Target, a hemerythrin-like domain-containing protein from Pseudomonadota (possibly a single domain of it): MLSMDTLNRQNHEIAELTKVLAHLIRERELCDTAIASSLLDRYVARVQEHFERNNTQIYGELLTHQDVAVNNTARRFLEGEKEIKKLFNDFVGHWCRRGLHIDNHERFTSEAEDIFRLVSRRIQAECEELYPLARRVDQGTGMAQHA

Starting design, an 80-residue minibinder: KKKKKKFKKKDKKEYKKYKKYYNKELKELLQELIDFFKAKYGGDGEVDEDDFEELEEMLEDDIDIDKFFEKLQKILNSSR

Co-folded model of the target and the binder:
Amino acid sequence: MLSMDTLNRQNHEIAELTKVLAHLIRERELCDTAIASSLLDRYVARVQEHFERNNTQIYGELLTHQDVAVNNTARRFLEGEKEIKKLFNDFVGHWCRRGLHIDNHERFTSEAEDIFRLVSRRIQAECEELYPLARRVDQGTGMAQHA
Amino acid sequence: KKKKKKFKKKDKKEYKKYKKYYNKELKELLQELIDFFKAKYGGDGEVDEDDFEELEEMLEDDIDIDKFFEKLQKILNSSR
């Protein structure tokens, strides 16, 4: 069963980490600190946990649903998630493989801000479309309206 | 027919509970930052301990993260 309170708490955690990290990375002296590295690692873990929770709690019911429109929407979101995960994992592999190593602050900041934006936009899309669909299916309506 | 309320906000008591919970997470994150910089710069007189106390006071109520970092940056810049 989907809990909106749980999803809201998880999304809020990622949002707060994002806000703090965005400020930390803008200044080189803050970015080059052990605390910035620690919080980035935490952000990475929370984002990975977020996507795993979707996979275990959201998509299963939708992907097995008899209504083709529900199934198609779930597949679209799952495919989009795979694309974001690939970009996210590339970022992590590039900057975080052996602990955070920033040999080019401007490039790191640009790539990190792009990742923050992609994750935030993905979570917003989930809240606006995917989670309401999952709630309708849980309430037994399951039927998408088509024009 | 009953119109579905989206996420009906509970009474003021429930709203204050969620707000307090969310402020706790941000407060803990910002306190981690204060503790780190206090340990790095505060122990040998490079930065005034009263400045870190001011940062901690900013965490007591509604937190303004932009002002927090503005103050933090001023503190660190003045240590040069």

The starting site was mostly helical. Target residues L17, V20, L24, L30 and I35 formed a hydrophobic patch, bordered by polar and charged groups such as E13, E16, H23 and R42. The binder covered it with L29, L33, F36 and F37 from helix 1, and I65 and F69 from helix 3.

Every structure here was computed, and every verdict on binding came from a predicted assessment of the interface, with nothing measured. Each candidate was made from, and compared with, the best design so far, called the baseline. Replacements always refer to the binder.

## Candidate 1: Y18S+E25Q+L33M

In the binder, Y18 had no stable target contact, E25 lay against the similarly charged target E13, and L33 touched target L24 and I35. The candidate scored below the baseline and was dropped.

Q25 only grazed the target, M33 exchanged target I35 for L39, and binder I65 lost target V20. Any relief of charge repulsion may have been outweighed by looser packing.

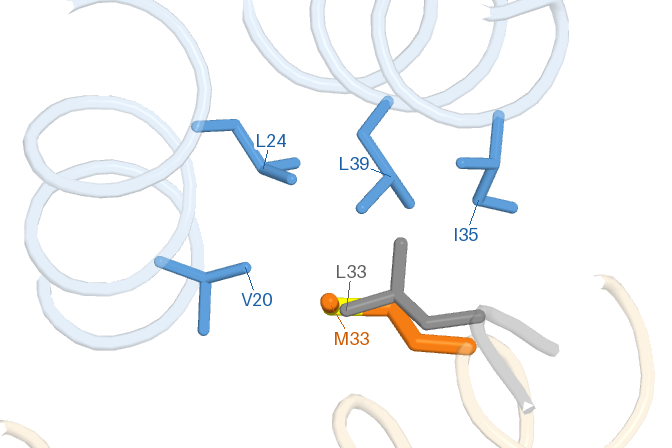
L33M beside target V20, L24, I35 and L39, with the old side chain gray, the new one orange and target residues blue. Dashes in these pictures mark polar contacts in a single prediction; a bond that most other predictions lack is treated as absent in the text.

## Candidate 2: L33I+Q73L

Binder L33 rested on target L24 and I35, while Q73, in helix 3, met target E27. Predicted binding was improved, and this became the baseline.

I33 touched target L24 and L39, and L73 kept target E27 while adding L30. Leucine plausibly extended the cover over the hydrophobic patch, although neither replacement was tested alone.

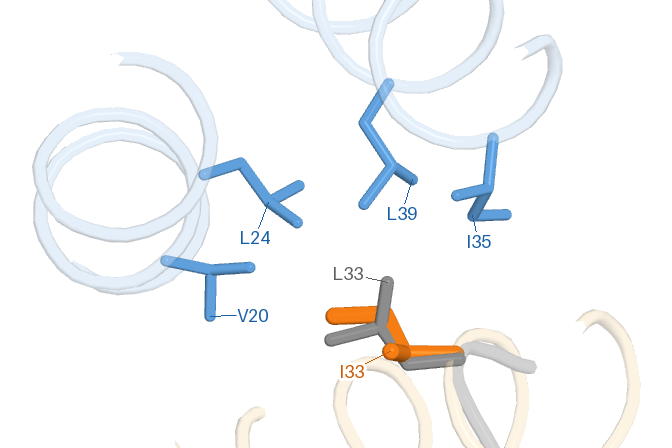
L33I among target V20, L24, I35 and L39.

## Candidate 3: L29M+E32R+F36M

Along binder helix 1, L29 contacted target E16, L17 and V20, E32 formed a salt bridge with target R42, and F36 covered target T33, A34 and I35. This combination ranked lower and was discarded.

The binder shifted, with M29 trading target E16 for L39 and M36 losing target A34. R32 placed a positive charge beside target R42, a likely penalty despite new polar contacts with target E29 elsewhere.

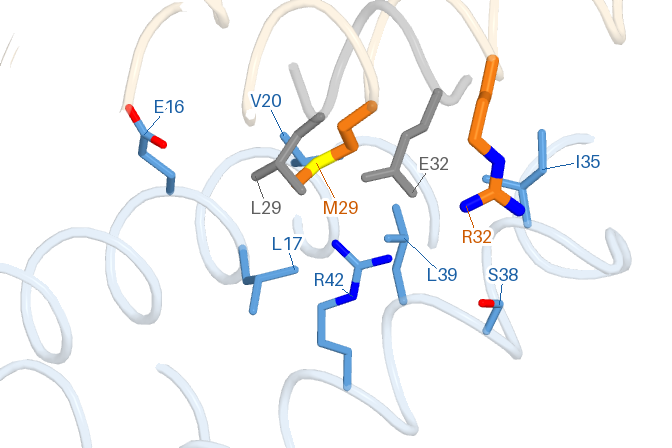
L29M+E32R with target E16, L17, V20, L39 and R42.

## Candidate 4: Y22N+F36I+I65V

Binder Y22 lay against target H12, with a backbone hydrogen bond between them. F36 covered target T33 through I35, and I65 met target K19, V20 and H23. The candidate scored far below the baseline, which was retained.

The binder could not be placed reliably, so there were no new contacts to interpret. Shrinking side chains on both helices may have removed too much packing at once.

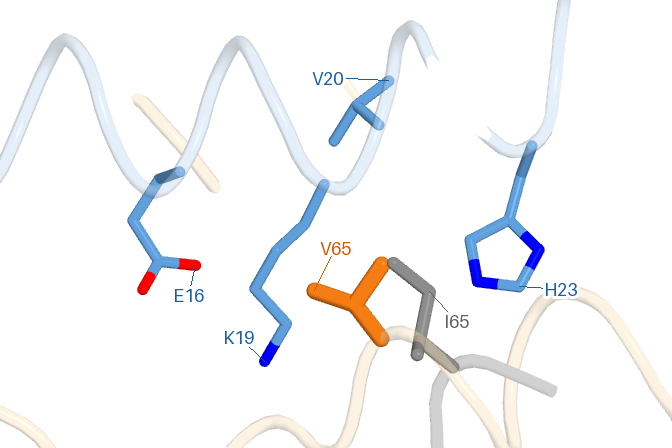
I65V near target E16, K19, V20 and H23.

## Candidate 5: I33F+I65Q+L73K

The outgoing residues were all aliphatic: I33 on target L24 and L39, I65 on target K19, V20 and H23, and L73 on target E27 and L30. Replacing them was predicted to be severely damaging, and the baseline stood.

No dependable arrangement emerged. Crowding by phenylalanine and the cost of burying polar groups were both possible causes.

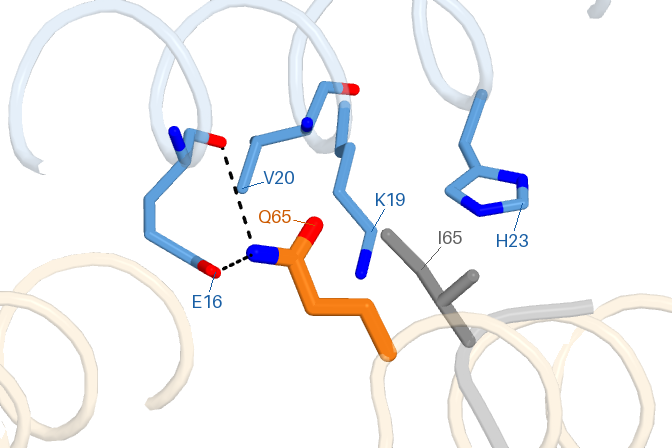
I65Q alongside target E16, K19, V20 and H23.

## Candidate 6: K4Y+L29I

K4, in the binder's N-terminal loop, had no lasting target partner, whereas L29 touched target E16, L17 and V20. Predicted binding was essentially unchanged, and the baseline was kept.

Y4 also found no partner. I29 held target L17 and V20 and swapped E16 for L39, suggesting that an equally sized hydrophobic side chain could do much the same job.

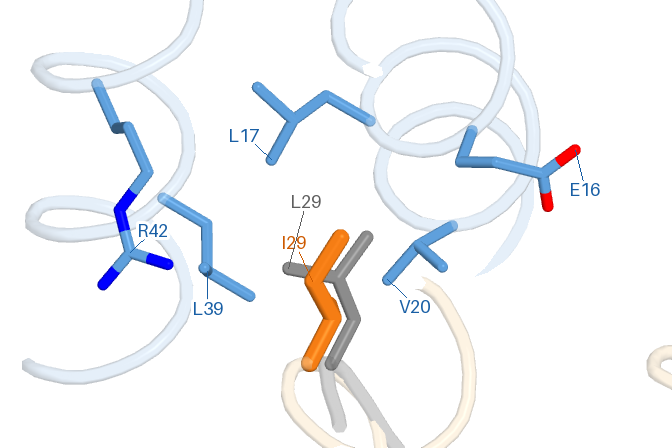
L29I facing target E16, L17, V20 and L39.

## Candidate 7: E32Q+L73I

Binder E32 paired with target R42, and L73 leaned on target E27 and L30. With these replacements the design ranked lower, so neither was kept.

Neutral Q32 lost the salt bridge and only brushed the target. I73 retained its predecessor's partners, but binder E25 lost target H12 and binder I65 lost target V20. Either the missing charge pair or the altered packing could have contributed.

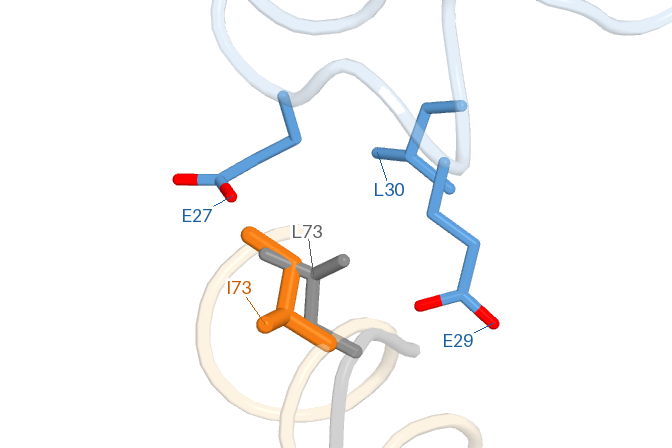
L73I next to target E27, E29 and L30.

## Candidate 8: E25I+F36A+L72V

In the baseline, E25 touched target H12, F36 spanned target T33 through I35, and L72 just reached target L30. The set was predicted to be tolerated, ranking about level, and was not adopted.

I25 contacted target H12, E13 and E16, A36 kept only target I35, and V72 remained marginal. A gain at position 25 may have balanced a loss at 36. In this setting, the ring at 36 was dispensable.

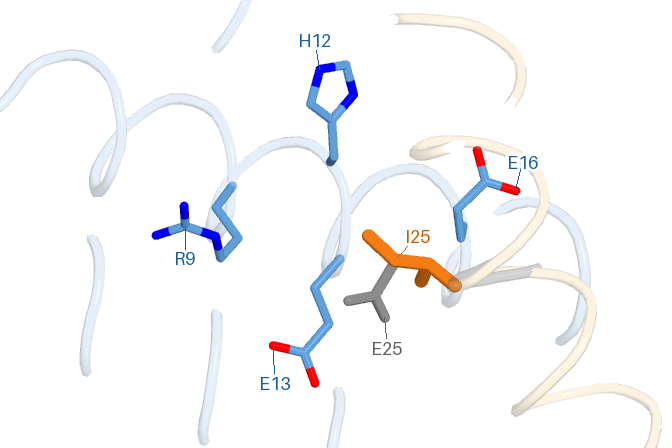
E25I with target R9, H12, E13 and E16.

## Candidate 9: L29Y+L76S

Binder L29 sat on target E16, L17 and V20, while L76 in helix 3 skimmed target L30. Predicted binding was reduced, leaving the baseline in place.

Y29 hydrogen-bonded to target E13 and kept L17 but lost V20, and S76 made only faint contacts. Binder F37 also lost target T33. The new hydrogen bond probably did not repay the disturbed packing.

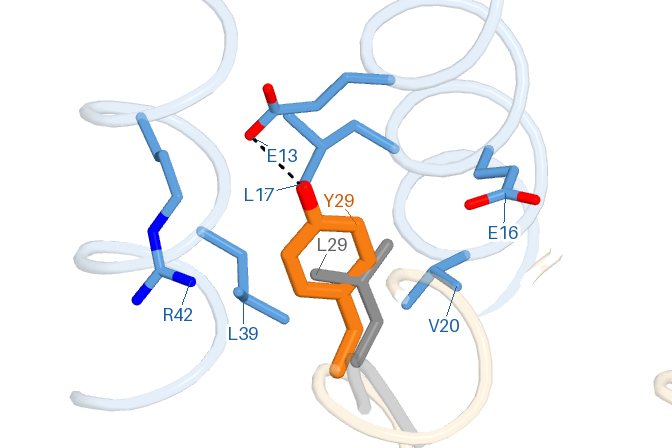
L29Y amid target E13, E16, L17 and V20.

## Candidate 10: L29D+E32D+I33F

L29 and I33 covered the target's hydrophobic L17, V20, L24 and L39, with binder E32 bridging to target R42. The candidate ranked far lower and was rejected.

In a shifted arrangement, D29 took over the bridge to target R42, D32 met target I35, and F33 contacted target L24, L30, T33 and I35. Binder F36 lost target A34 and I35. A charge at 29 and extra bulk at 33 probably suited the patch poorly.

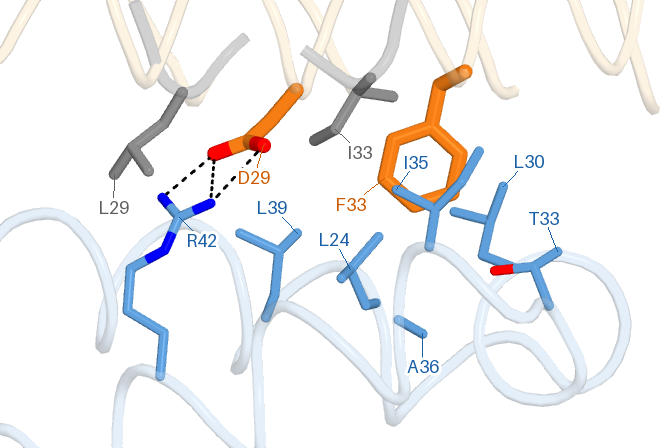
I33F+L29D with target L24, L30, T33, I35, L39 and R42.

## Candidate 11: F36L+L72W

Binder F36 lay across target T33, A34 and I35, and L72 hardly reached target L30. Predicted binding was sharply reduced, and both replacements were dropped.

Without a reliable placement, contacts could not explain the result. Since alanine had been tolerated at 36, crowding by tryptophan at 72 was a reasonable suspicion, though an unproven one.

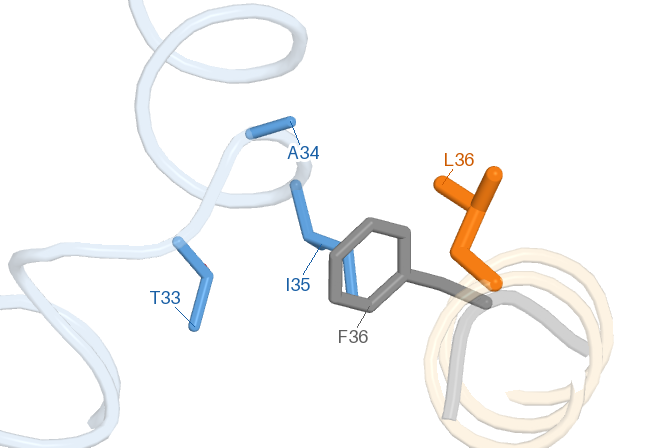
F36L beside target T33, A34 and I35.

## Candidate 12: K4Y+K9Y+E25L

Neither of these binder loop lysines had a persistent target contact, and E25 rested against target H12. The candidate scored above the baseline and replaced it.

L25 touched target H12, E13 and E16, Y9 grazed target H12, and Y4 remained free. Binder F7 also reached target C127, and binder Y18 hydrogen-bonded to target D5. Leucine may have suited position 25 by packing against the glutamates' carbon stems without repelling them, but its share of the gain was not isolated.

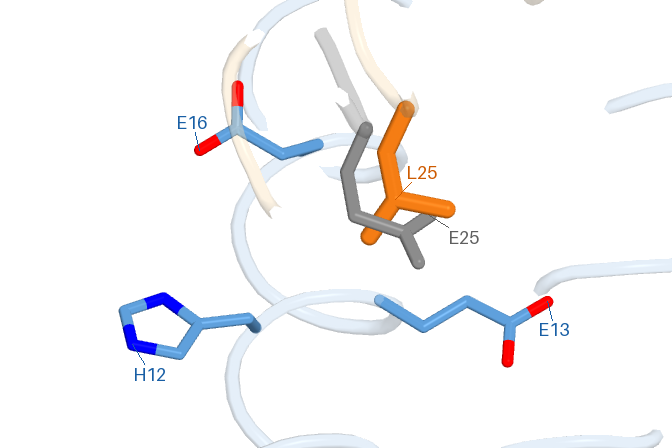
E25L against target H12, E13 and E16.

## Candidate 13: Y18F+Y22H+I33N

Binder Y18 hydrogen-bonded to target D5 and touched target N8 and H12. Y22 met target H12 and E16, and I33 met target L24 and L39. Together the replacements were predicted to be damaging, and none was retained.

F18, lacking a hydroxyl, lost the bond to target D5, while N33 made only glancing contacts with the hydrophobic patch. These losses likely outweighed a new hydrogen bond from H22 to target E16.

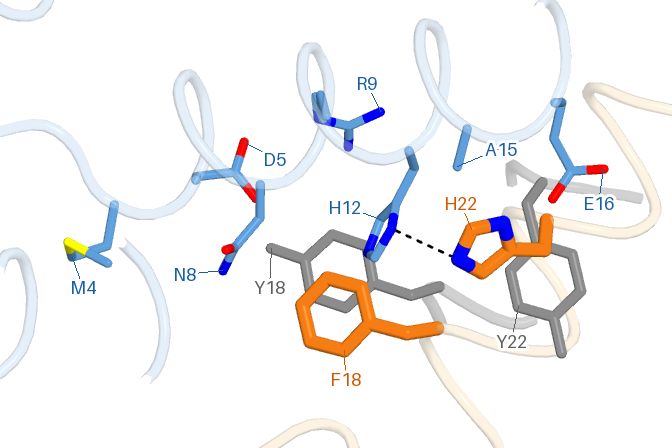
Y18F+Y22H near target D5, N8, H12 and E16.

## Candidate 14: F7A+Y18N+L25R

Binder F7 touched target C127, Y18 engaged target D5, N8 and H12, and L25 lay on target H12, E13 and E16. The result ranked lower, so the baseline stayed.

The binder moved, and A7 lost target C127. N18 hydrogen-bonded to target R9, while R25 bridged to target E13 but approached the positive target R46. The new polar pairings apparently failed to make up for lost packing.

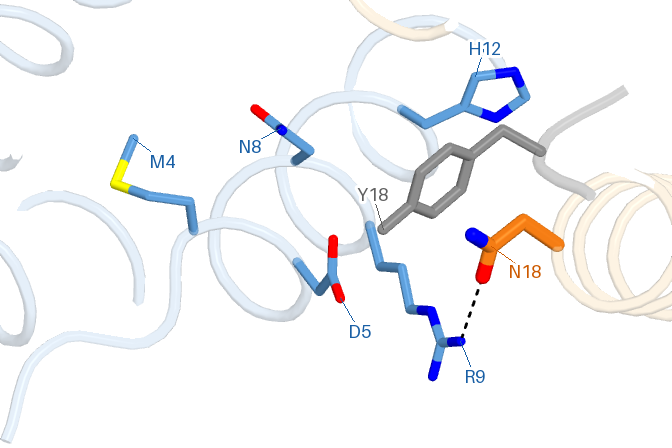
Y18N among target D5, N8, R9 and H12.

## Candidate 15: K8R+L29V

Binder K8 had no regular target contact, while L29 reached target E16, L17 and V20. This pair scored below the baseline and was set aside.

R8 skimmed target N8 and H12. V29 touched target L17, V20 and L39, as isoleucine had, but binder L25 lost target E16 and binder I65 lost target V20. Valine, one carbon smaller, may have underfilled the space.

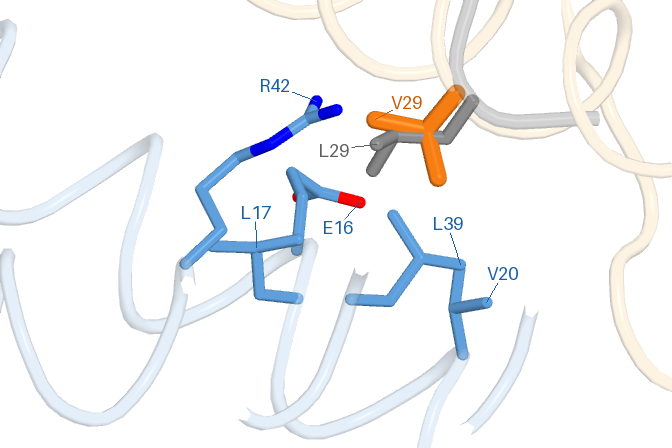
L29V facing target E16, L17, V20 and L39.

## Candidate 16: K2D+K5M+I65L

K2 and K5 in the binder loop lacked stable partners, and I65 contacted target K19, V20 and H23. The combination was predicted to be advantageous and became the baseline.

M5 settled against target I14, A15, S120 and I123, and the previously free binder Y4 gained target T18, A22 and F116. D2 merely brushed target K19, and L65 kept target K19 and H23. The loop's new hydrophobic footing was the likeliest explanation, although the replacements were not tested separately.

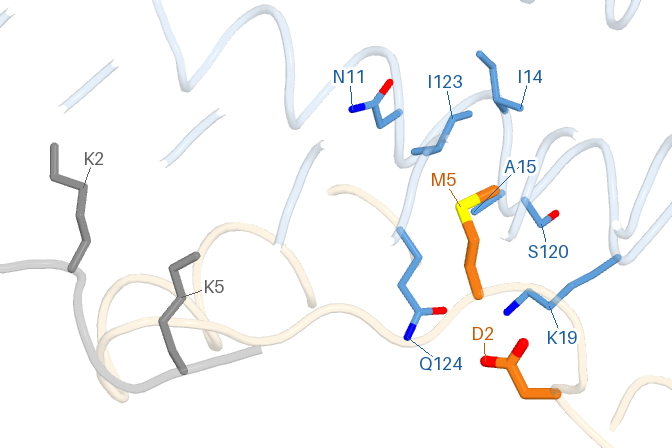
K5M+K2D with target I14, A15, K19, S120 and I123, the old binder superimposed on the new pose.

## Candidate 17: K3D+E32D+D66T

Binder K3 sat near the similarly charged target R26, E32 bridged to target R42, and D66 hydrogen-bonded to target H23. The candidate ranked about level with the baseline, which was kept.

The new side chains made only light contact. Elsewhere, binder D2 gained a hydrogen bond to target H23, and binder R80 a salt bridge to target E29. These gains and the removed repulsion may have offset the lost bonds.

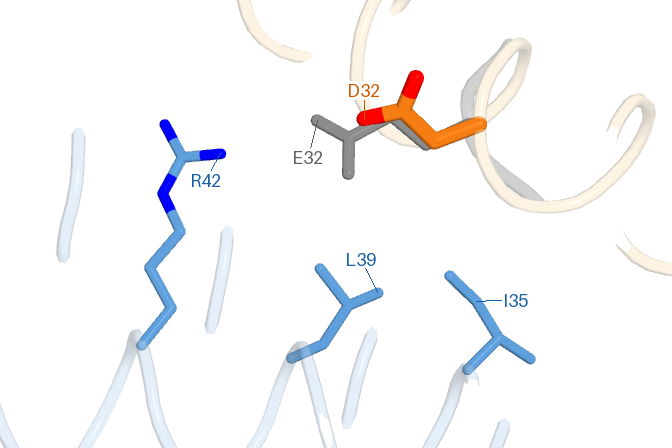
E32D beside target I35, L39 and R42.

## Candidate 18: Y21D+F36Y+L76H

Binder Y21 rested on target R9 and H12, F36 on target T33 through I35, and L76 on target E29. Predicted binding was reduced, and the replacements were not kept.

D21 formed a salt bridge with target R9, Y36 kept the same partners, and H76 added target L30. However, binder F37 lost target T33 and binder F69 lost target L30. Diminished aromatic packing, there and at 21, was a plausible cause.

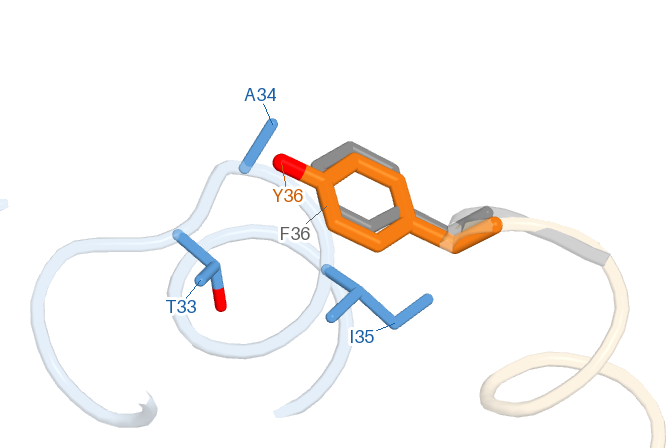
F36Y over target T33, A34 and I35.

## The resulting design

Candidate 16 was the best overall. It carried K2D+K4Y+K5M+K9Y+E25L+L33I+I65L+Q73L, ranked far higher than the start, and had a confidently predicted interface.

Final sequence: KDKYMKFKYKDKKEYKKYKKYYNKLLKELLQEIIDFFKAKYGGDGEVDEDDFEELEEMLEDDIDLDKFFEKLLKILNSSR

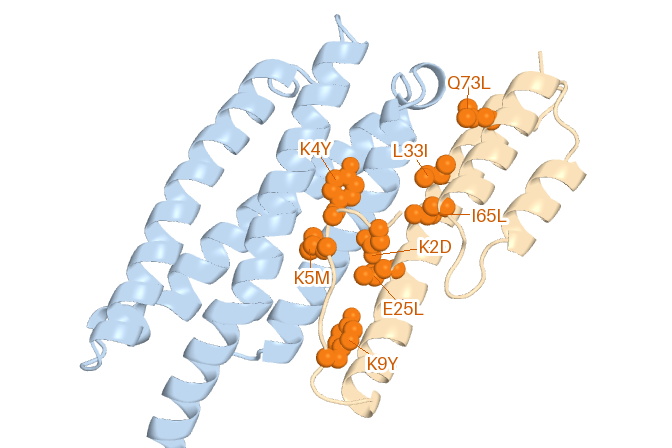
The whole final complex, with the target pale blue, the binder pale orange and side chains that differ from the start as orange spheres.

## What the predictions favored

The predictions favored medium-sized aliphatic side chains over the target's hydrophobic patch: leucine or isoleucine at binder position 29, and isoleucine at 33, which arrived with leucine at 73. Binder F36, F37, L65 and F69 completed this face, although alanine at 36 was tolerated in one combination.

At the polar edge, the preferred binder had leucine at 25 beside target E13, and tyrosines at 9, 18, 21 and 22 around target H12, with Y18 hydrogen-bonding to target D5 and N8. Binder E32 and D66 paired with target R42 and H23, but these bonds appeared replaceable when others formed. In the binder loop, aromatic or hydrophobic Y4, M5 and F7 extended the interface to target F116, I123 and C127, respectively.

Most replacements were judged in groups, so the cautions are inferences. The predictions disfavored candidates with smaller, charged or aromatic residues at binder position 29, polar or aromatic residues at 33, methionine at either, arginine at 32, valine or glutamine at 65, or tryptophan at 72. They also repeatedly disfavored giving up established packing for a new salt bridge or hydrogen bond.